# Side-chain swaps in a minibinder against a BLUF domain-containing protein

Target, a BLUF domain-containing protein from a Rhodobiaceae bacterium: MTRQERIVYQSHTTLLPDAEVIGSAIDDIVESARRNNERHGLTGALVFSDGMFMQVLEGPAPAVDMAMARIQEDKRHKDIRILRRETIDSRMFPDKPLAFVSAATIREAVMGSGKGFSMDICRLPPDIFAPLLRSLVVPAAMSASSAIKRSA

Starting minibinder, 69 residues: SRKEELVKVLFDYLGYLIRKVKNEKERKRFMKMYNKLQKKINKNPEKFTLREIIDFLEDIMVEVMKELQ

Backbone model:
């Protein structure tokens, strides 16, 4: 049995701050990553917030390595930093080749009455970030496209 | 449940921020508030909505953030 791993990484976008450009690029990234992850037995979740990407990625160690190499070649981001890498016995996102969770969805989920609660999502410690995304992931019964739009 | 997972995450996040408070007296005061709230919710978790729990956490968070600035 191949060793299963989970990584948490962050990176910075290289795209100009134009909402349509960024939105279109995110759709393309998510679609391409989802297809690749399905093909190679990978699961995970991705957030884009404040010019940063942050992702949890799970699967067989060779598949994780291949995905990270592909991610490092993608010119739509830079300054890739692996914050956590660990051997795992179980997946946090077992039915999600890729769950995209929008910053807006996260902020809505943690929004109280006072409006004083602020979270720097893509700078969270991995031990907080990964369970946060798991708690918010939409059930697999919804389409990936619909879930992505709801999560935005 | 999803509510229980999110509540645990938010407590963990608040705990993370409290541990960054340099003033030991204030850090201990915040931890007491944290523990008291956690016990209150755990005693009767069905008594509080997610929104109410978030509001309780925000009250502590605001004071913690003042100490982190």
């Amino acid at each position: 049995m191949t060793r299963q791993e989970r990584i948490v990484y962050q990176s910075h976008t290289t795209l100009l701050p134009d909402a349509e450009v960024i939105g279109s690029a995110i759709d393309d990234i998510v679609e391409s990553a989802r297809r690749n992850n399905e093909r190679h037995g990978l699961t995970g979740a991705l957030v884009f917030s404040d010019g940063m990407f942050m992702q949890v990625l799970e699967g067989p160690a060779p598949a994780v390595d291949m995905a990270m190499a592909r991610i490092q070649e993608d010119k739509r981001h830079k300054d890739i930093r692996i914050l956590r890498r660990e051997t795992i016995d179980s997946r946090m996102f077992p039915d999600k080749p890729l769950a995209f969770v929008s910053a807006a969805t996260i902020r809505e989920a943690v929004m109280g009455s006072g409006k004083g609660f602020s979270m720097d999502i893509c700078r969270l410690p991995p031990d907080i970030f990964a369970p946060l995304l798991r708690s918010l992931v939409v059930p697999a019964a919804m389409s990936a496209s619909s879930a992505i739009k709801r999560s935005a | 449940s999803r509510k229980e997972e999110l509540v645990k995450v938010l407590f963990d996040y608040l705990g993370y921020l409290i541990r960054k408070v340099k003033n030991e007296k204030e850090r201990k005061r915040f931890m007491k508030m944290y523990n008291k709230l956690q016990k209150k919710i755990n005693k009767n978790p069905e008594k509080f909505t997610l929104r109410e729990i978030i509001d309780f956490l925000e009250d502590i968070m605001v004071e913690v953030m003042k100490e982190l600035q």

The target site comprised helical residues E108 to V110, a glycine-rich loop running from M111 through F117 toward P125, and a helical surface from I128 to L136. Binder helix 1 lay mainly against the helical parts and the loop's hydrophobic residues, while helix 3 followed the loop around G112 to F117. All residues numbered above 100 belong to the target, and all others to the binder.

Every structure and binding outcome here was a prediction, with no laboratory measurement behind it. Each round applied its swaps to the running best and was compared with that design.

## Round 1: R2->Q/I54->T

Binder R2 had rested on target S135, and I54 on V110 and G112. The variant was predicted to bind far more weakly. Q2 hydrogen-bonded to the S135 backbone, but T54 only grazed V110 and M111, and hydrogen bonds from Y13 to S118 and D55 to the S113 side chain disappeared. Threonine may have been too short, although neither swap was isolated.

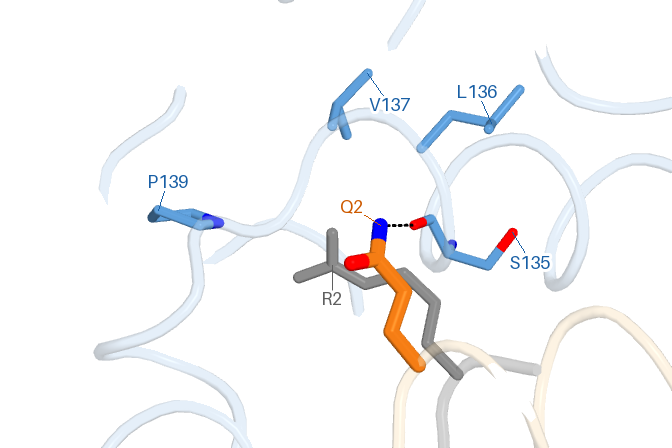
R2->Q near target S135, L136, V137 and P139, with the old side chain gray, the new one orange and target residues blue. Only one of the repeated predictions is pictured each time, with dashes for its possible hydrogen bonds; the text goes by what most predictions agree on, which may be fewer bonds.

## Round 2: Y16->R/D55->E

Y16 had covered target P125 and I128, while D55 hydrogen-bonded to S113. Predicted binding was much weaker. No reliable binding arrangement emerged, so the loss of an aromatic contact or a mismatch in reach at S113 remained conjecture.

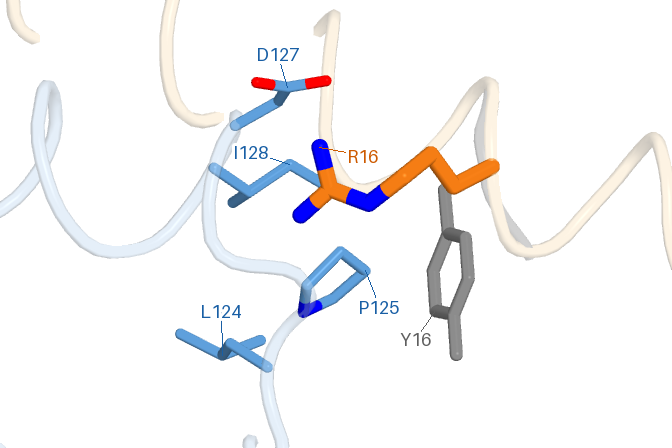
Y16->R, overlaid on the earlier pose, near target P125, D127 and I128.

## Round 3: R2->K/E5->D

Both original residues had touched target S135, and E5 formed a salt bridge with R134. The pair was predicted to bind far more weakly, and its placement was uncertain. Because both charges were preserved, side-chain length or shape probably mattered.

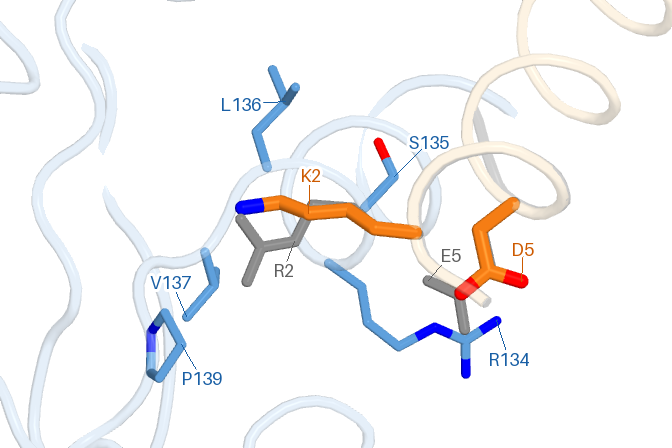
R2->K/E5->D, overlaid on the earlier pose, near target R134 and S135.

## Round 4: E5->I

This swap put a branched hydrophobic residue where glutamate had paired with target R134. Much weaker binding was predicted. The lost charge pairing was a plausible cause, but the modelled complex was too uncertain to confirm it.

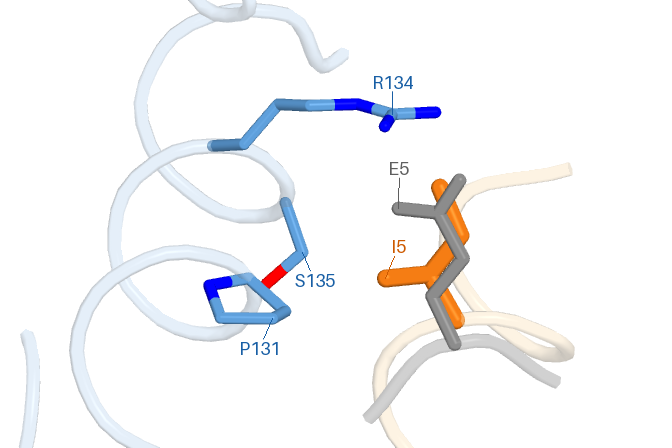
E5->I beside target P131, R134 and S135.

## Round 5: Y13->W

Y13 had nestled among target F117, M119, L124 and I128 and hydrogen-bonded to the S118 backbone. The tryptophan variant was predicted to bind more weakly. W13 kept those hydrophobic neighbours and added L132, but lacked the S118 bond. Tyrosine's smaller ring and hydroxyl apparently suited this pocket better.

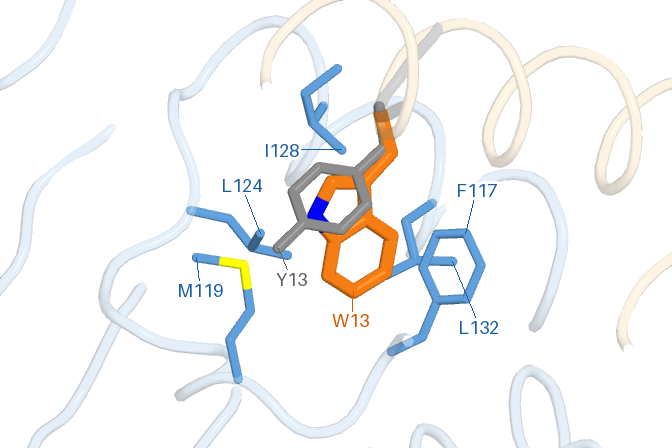
Y13->W among target F117, M119, L124, I128 and L132, with the old binder overlaid on the new pose.

## Round 6: R2->I/Y16->H

R2 had contacted target S135, and Y16 the nonpolar P125 and I128. Together the swaps greatly weakened predicted binding. New contacts could not be assigned, though the smaller, more polar histidine may have covered that patch poorly.

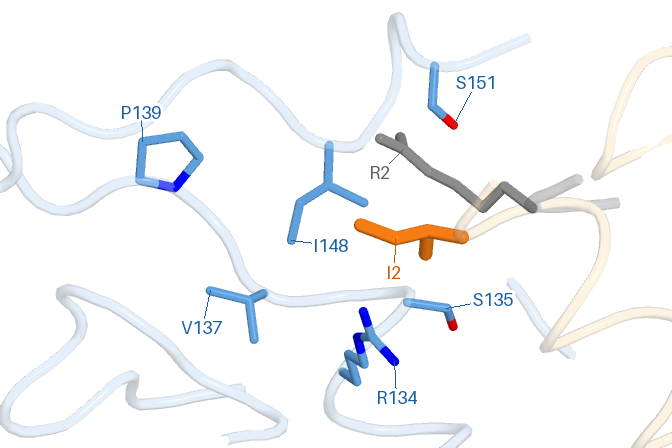
R2->I near target R134, S135, V137 and P139.

## Round 7: L6->M/D55->Q

L6 had leaned on target A109, while D55 bonded to the backbone and side chain of S113. This design was predicted to bind much more weakly. Without a dependable model of the complex, the loss could not be traced to either swap.

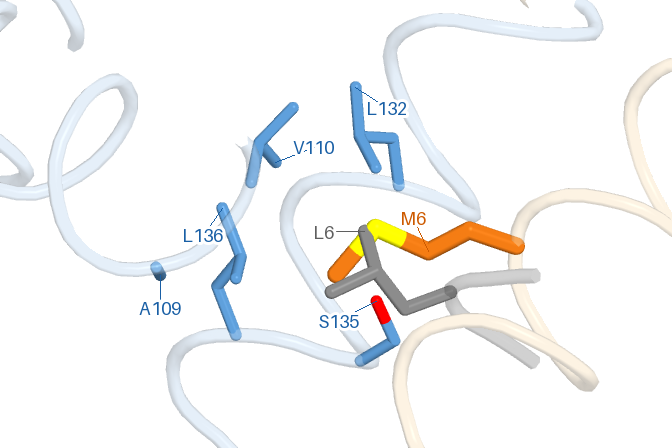
L6->M near target A109, V110, L132 and L136.

## Round 8: M65->Q

M65, on helix 3, had made no consistent target contact. With glutamine there, the design was predicted to bind more tightly and became the running best. Q65 lay against F117 and hydrogen-bonded to the S118 backbone, suggesting that its amide gave the loop a partner that methionine could not. E58 gained contacts with S113 and K115, while Y13 lost its S118 bond and L10 its contact with F117.

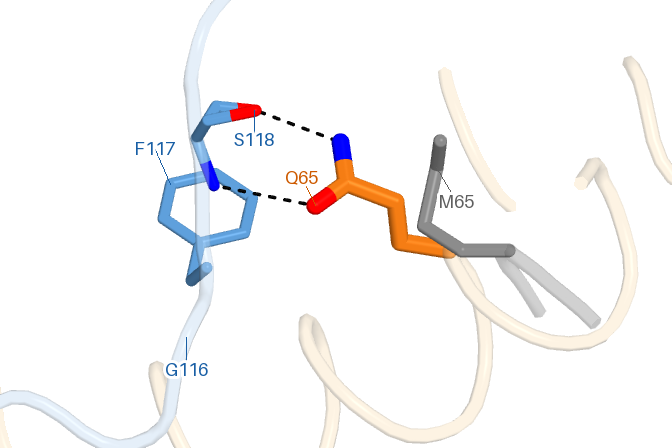
M65->Q beside target G116, F117 and S118.

## Round 9: R2->Y

Tyrosine replaced the arginine resting on target S135, in the design now carrying Q65. Predicted binding fell sharply. Y2 still touched S135 and also reached P139, so the contacts did not explain the loss.

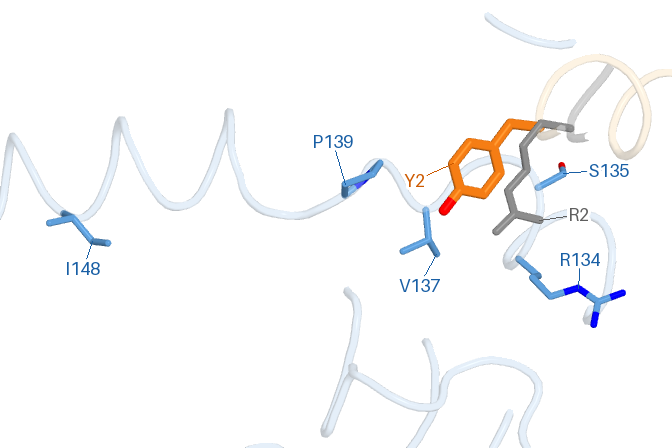
R2->Y near target R134, S135, V137 and P139.

## Round 10: R2->Y/I54->K

In the running best, R2 touched target S135, and I54 touched V110 and M111. The combination was predicted to bind more tightly, and both swaps were carried forward with Q65. Y2 contacted S135 and L136. K54 hydrogen-bonded to the backbones of E108, A109 and M111 while lying along A109, V110 and G112.

Since R2->Y alone had fared badly, the gain pointed to K54, at least alongside Y2. Its ammonium group probably capped carbonyls exposed where the target helix ended, while its aliphatic stem preserved nonpolar contact.

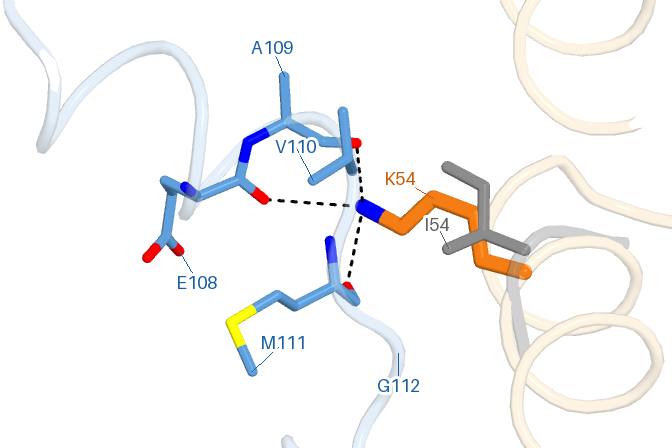
I54->K beside target E108, A109, V110, M111 and G112.

## Round 11: Y16->K/D55->Y

Y16 had lain over target P125 and I128, and D55 had bonded to S113. Far weaker binding was predicted. K16 kept I128 and formed a salt bridge with D127, while Y55 touched S113 and K115 without hydrogen bonding. K54 also lost its bond to M111. New charge pairs seemingly could not offset the disturbed loop bonds and lost P125 contact.

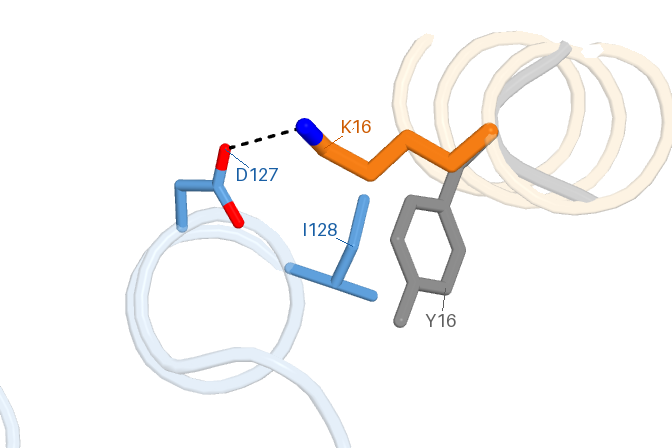
Y16->K near target D127 and I128, with the old binder overlaid on the new pose.

## Round 12: Q65->N

Q65 had contacted target F117 and bonded to the S118 backbone. The asparagine variant was predicted to bind more weakly. N65 merely brushed F117 and made no bond to S118, suggesting that the amide needed glutamine's extra methylene to reach the loop.

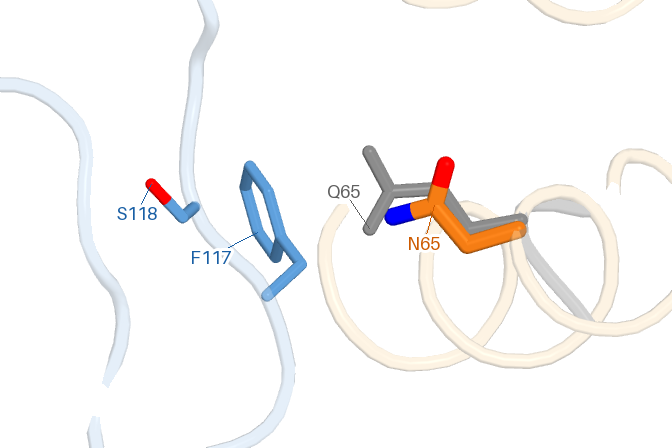
Q65->N beside target F117 and S118.

## Round 13: R51->Q/M61->F

R51 had by now formed a hydrogen bond to target S113, and M61 rested on F117. Predicted binding was essentially unchanged, and the running best was retained. Q51 and F61 each reproduced the earlier contact, which probably explained the tolerance.

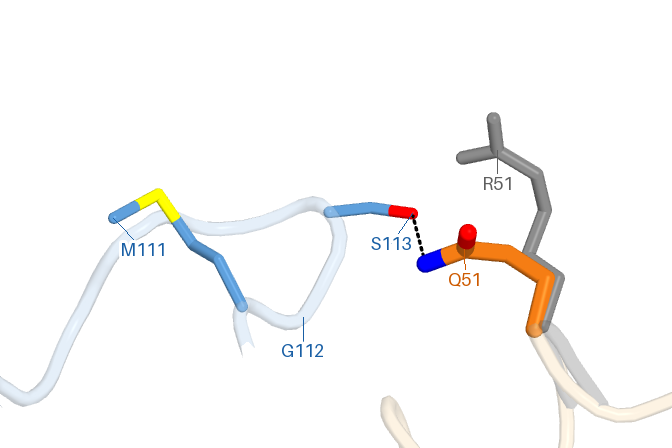
R51->Q near target M111, G112 and S113.

## Round 14: L10->V/E58->Q

L10 had touched target V110, while E58 hydrogen-bonded along the backbone from S113 to G116. The variant was predicted to bind far more weakly. V10 still met V110, but Q58 only skimmed the loop, and K54 lost its M111 bond. A carboxylate likely suited the loop's backbone NH groups better, although the shorter valine may also have contributed.

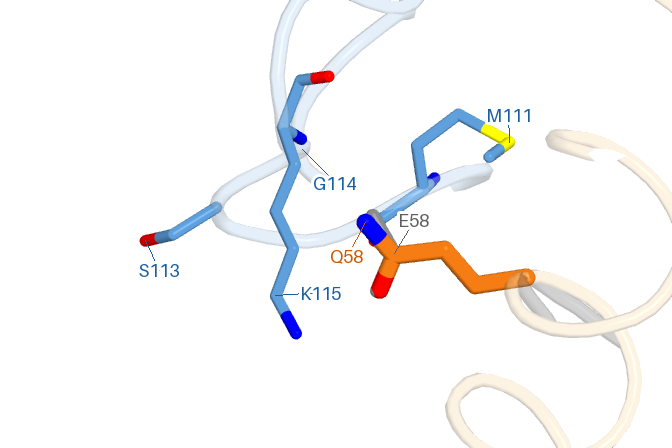
E58->Q near target M111, S113, G114 and K115, with the old binder overlaid on the new pose.

## Round 15: L10->V/M61->Q

L10 and M61 had supplied hydrophobic contacts to target V110 and F117, respectively. Binding was predicted to be much weaker, and the binder could not be placed reliably. Shrinking one side chain while making the other polar may have eroded the nonpolar interface.

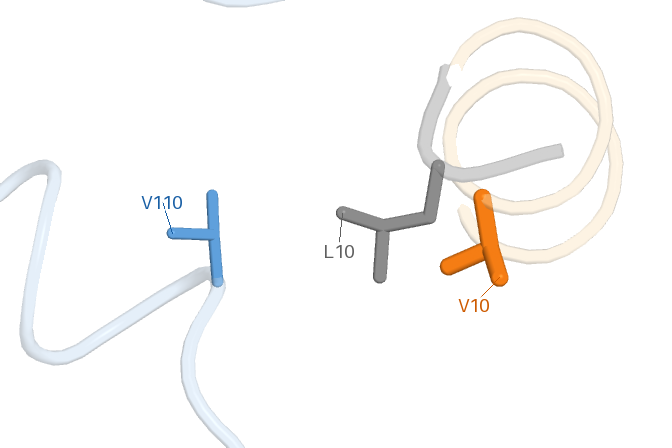
L10->V, overlaid on the earlier pose, beside target V110.

## Round 16: E5->L/Y16->T

E5 only lightly touched target R134 and S135 in the running best, whereas Y16 still covered P125 and I128. The swaps produced a large drop in predicted binding. No trustworthy geometry resulted, leaving both the lost ring and the lost charge as possible causes.

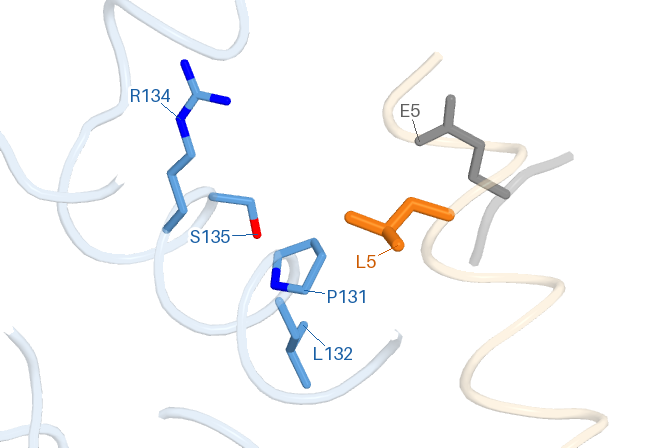
E5->L near target P131, L132, R134 and S135.

## Round 17: L10->V/K54->F

L10 had met target V110, and K54 had bonded to the E108, A109 and M111 backbones. This variant was predicted to bind much more weakly, with its position unresolved. A phenyl ring could not supply lysine's hydrogen bonds, but L10->V, present in other large losses, might also have been responsible.

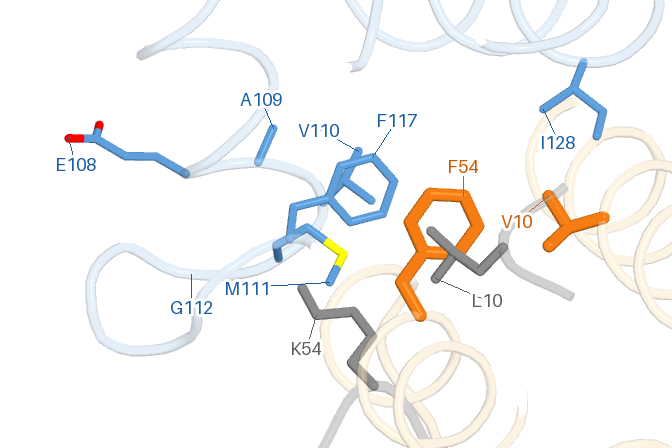
L10->V/K54->F near target E108 to G112, F117 and I128.

## Round 18: E5->Q/E58->Q

E5 had grazed target R134 and S135, and E58 had engaged the backbone from S113 to G116. The double amide variant was predicted to bind more weakly. Q5 remained peripheral, while Q58 bonded to G112 and G114 but not to S113, K115 or G116. This reduced bonding was the likelier cause, though the swaps were not separated.

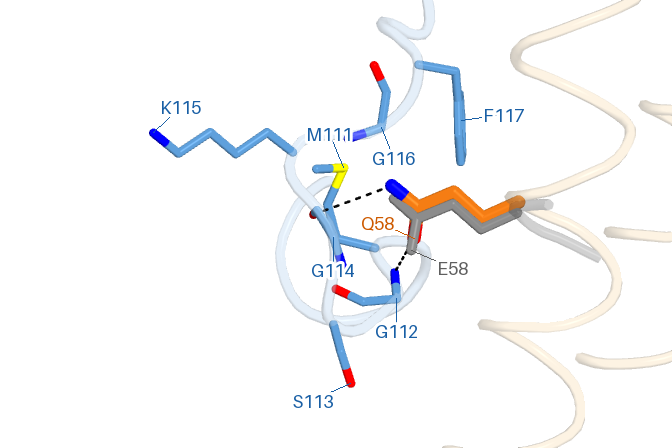
E58->Q beside the target loop from M111 to F117.

## The final design and what the target favored

The best design overall came from round 10 and carried R2->Y/I54->K/M65->Q. It was predicted to bind far more tightly than the starting design, with a confidently modelled interface.

Final sequence: SYKEELVKVLFDYLGYLIRKVKNEKERKRFMKMYNKLQKKINKNPEKFTLREIKDFLEDIMVEVQKELQ

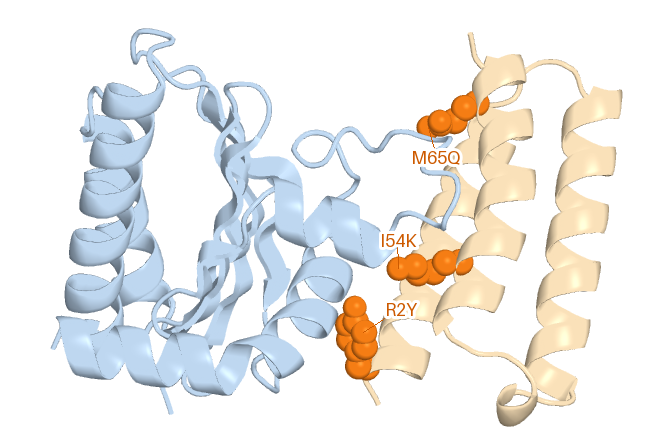
The final complex, with the target pale blue, the binder pale orange and the side chains changed from the start as orange spheres.

The predictions favored a helix 3 whose polar side chains reached the target's exposed backbone: lysine at 54 for E108, A109 and M111, aspartate at 55 for S113, glutamate at 58 for S113 to G116, and glutamine at 65 for S118. Support was clearest for K54 and Q65, since D55 and E58 were changed only in pairs. Positions 51 and 61 tolerated a joint swap that kept a hydrogen bond to S113 and a hydrophobic contact with F117.

On helix 1, the favored design kept L6, V9 and L10 against nonpolar target residues, Y13 in the pocket formed by F117, M119, L124 and I128, and Y16 over P125 and I128. Y2 was accepted only together with K54.

The predictions disfavored enlarging Y13 to tryptophan, shortening Q65, and every variant that replaced E5, L10, Y16, D55 or E58, even though E5 ended with little target contact. Preserving charge or adding a salt bridge did not ensure tighter predicted binding. The gains came with side chains long enough to hydrogen-bond to the target backbone while lying against the neighbouring residues.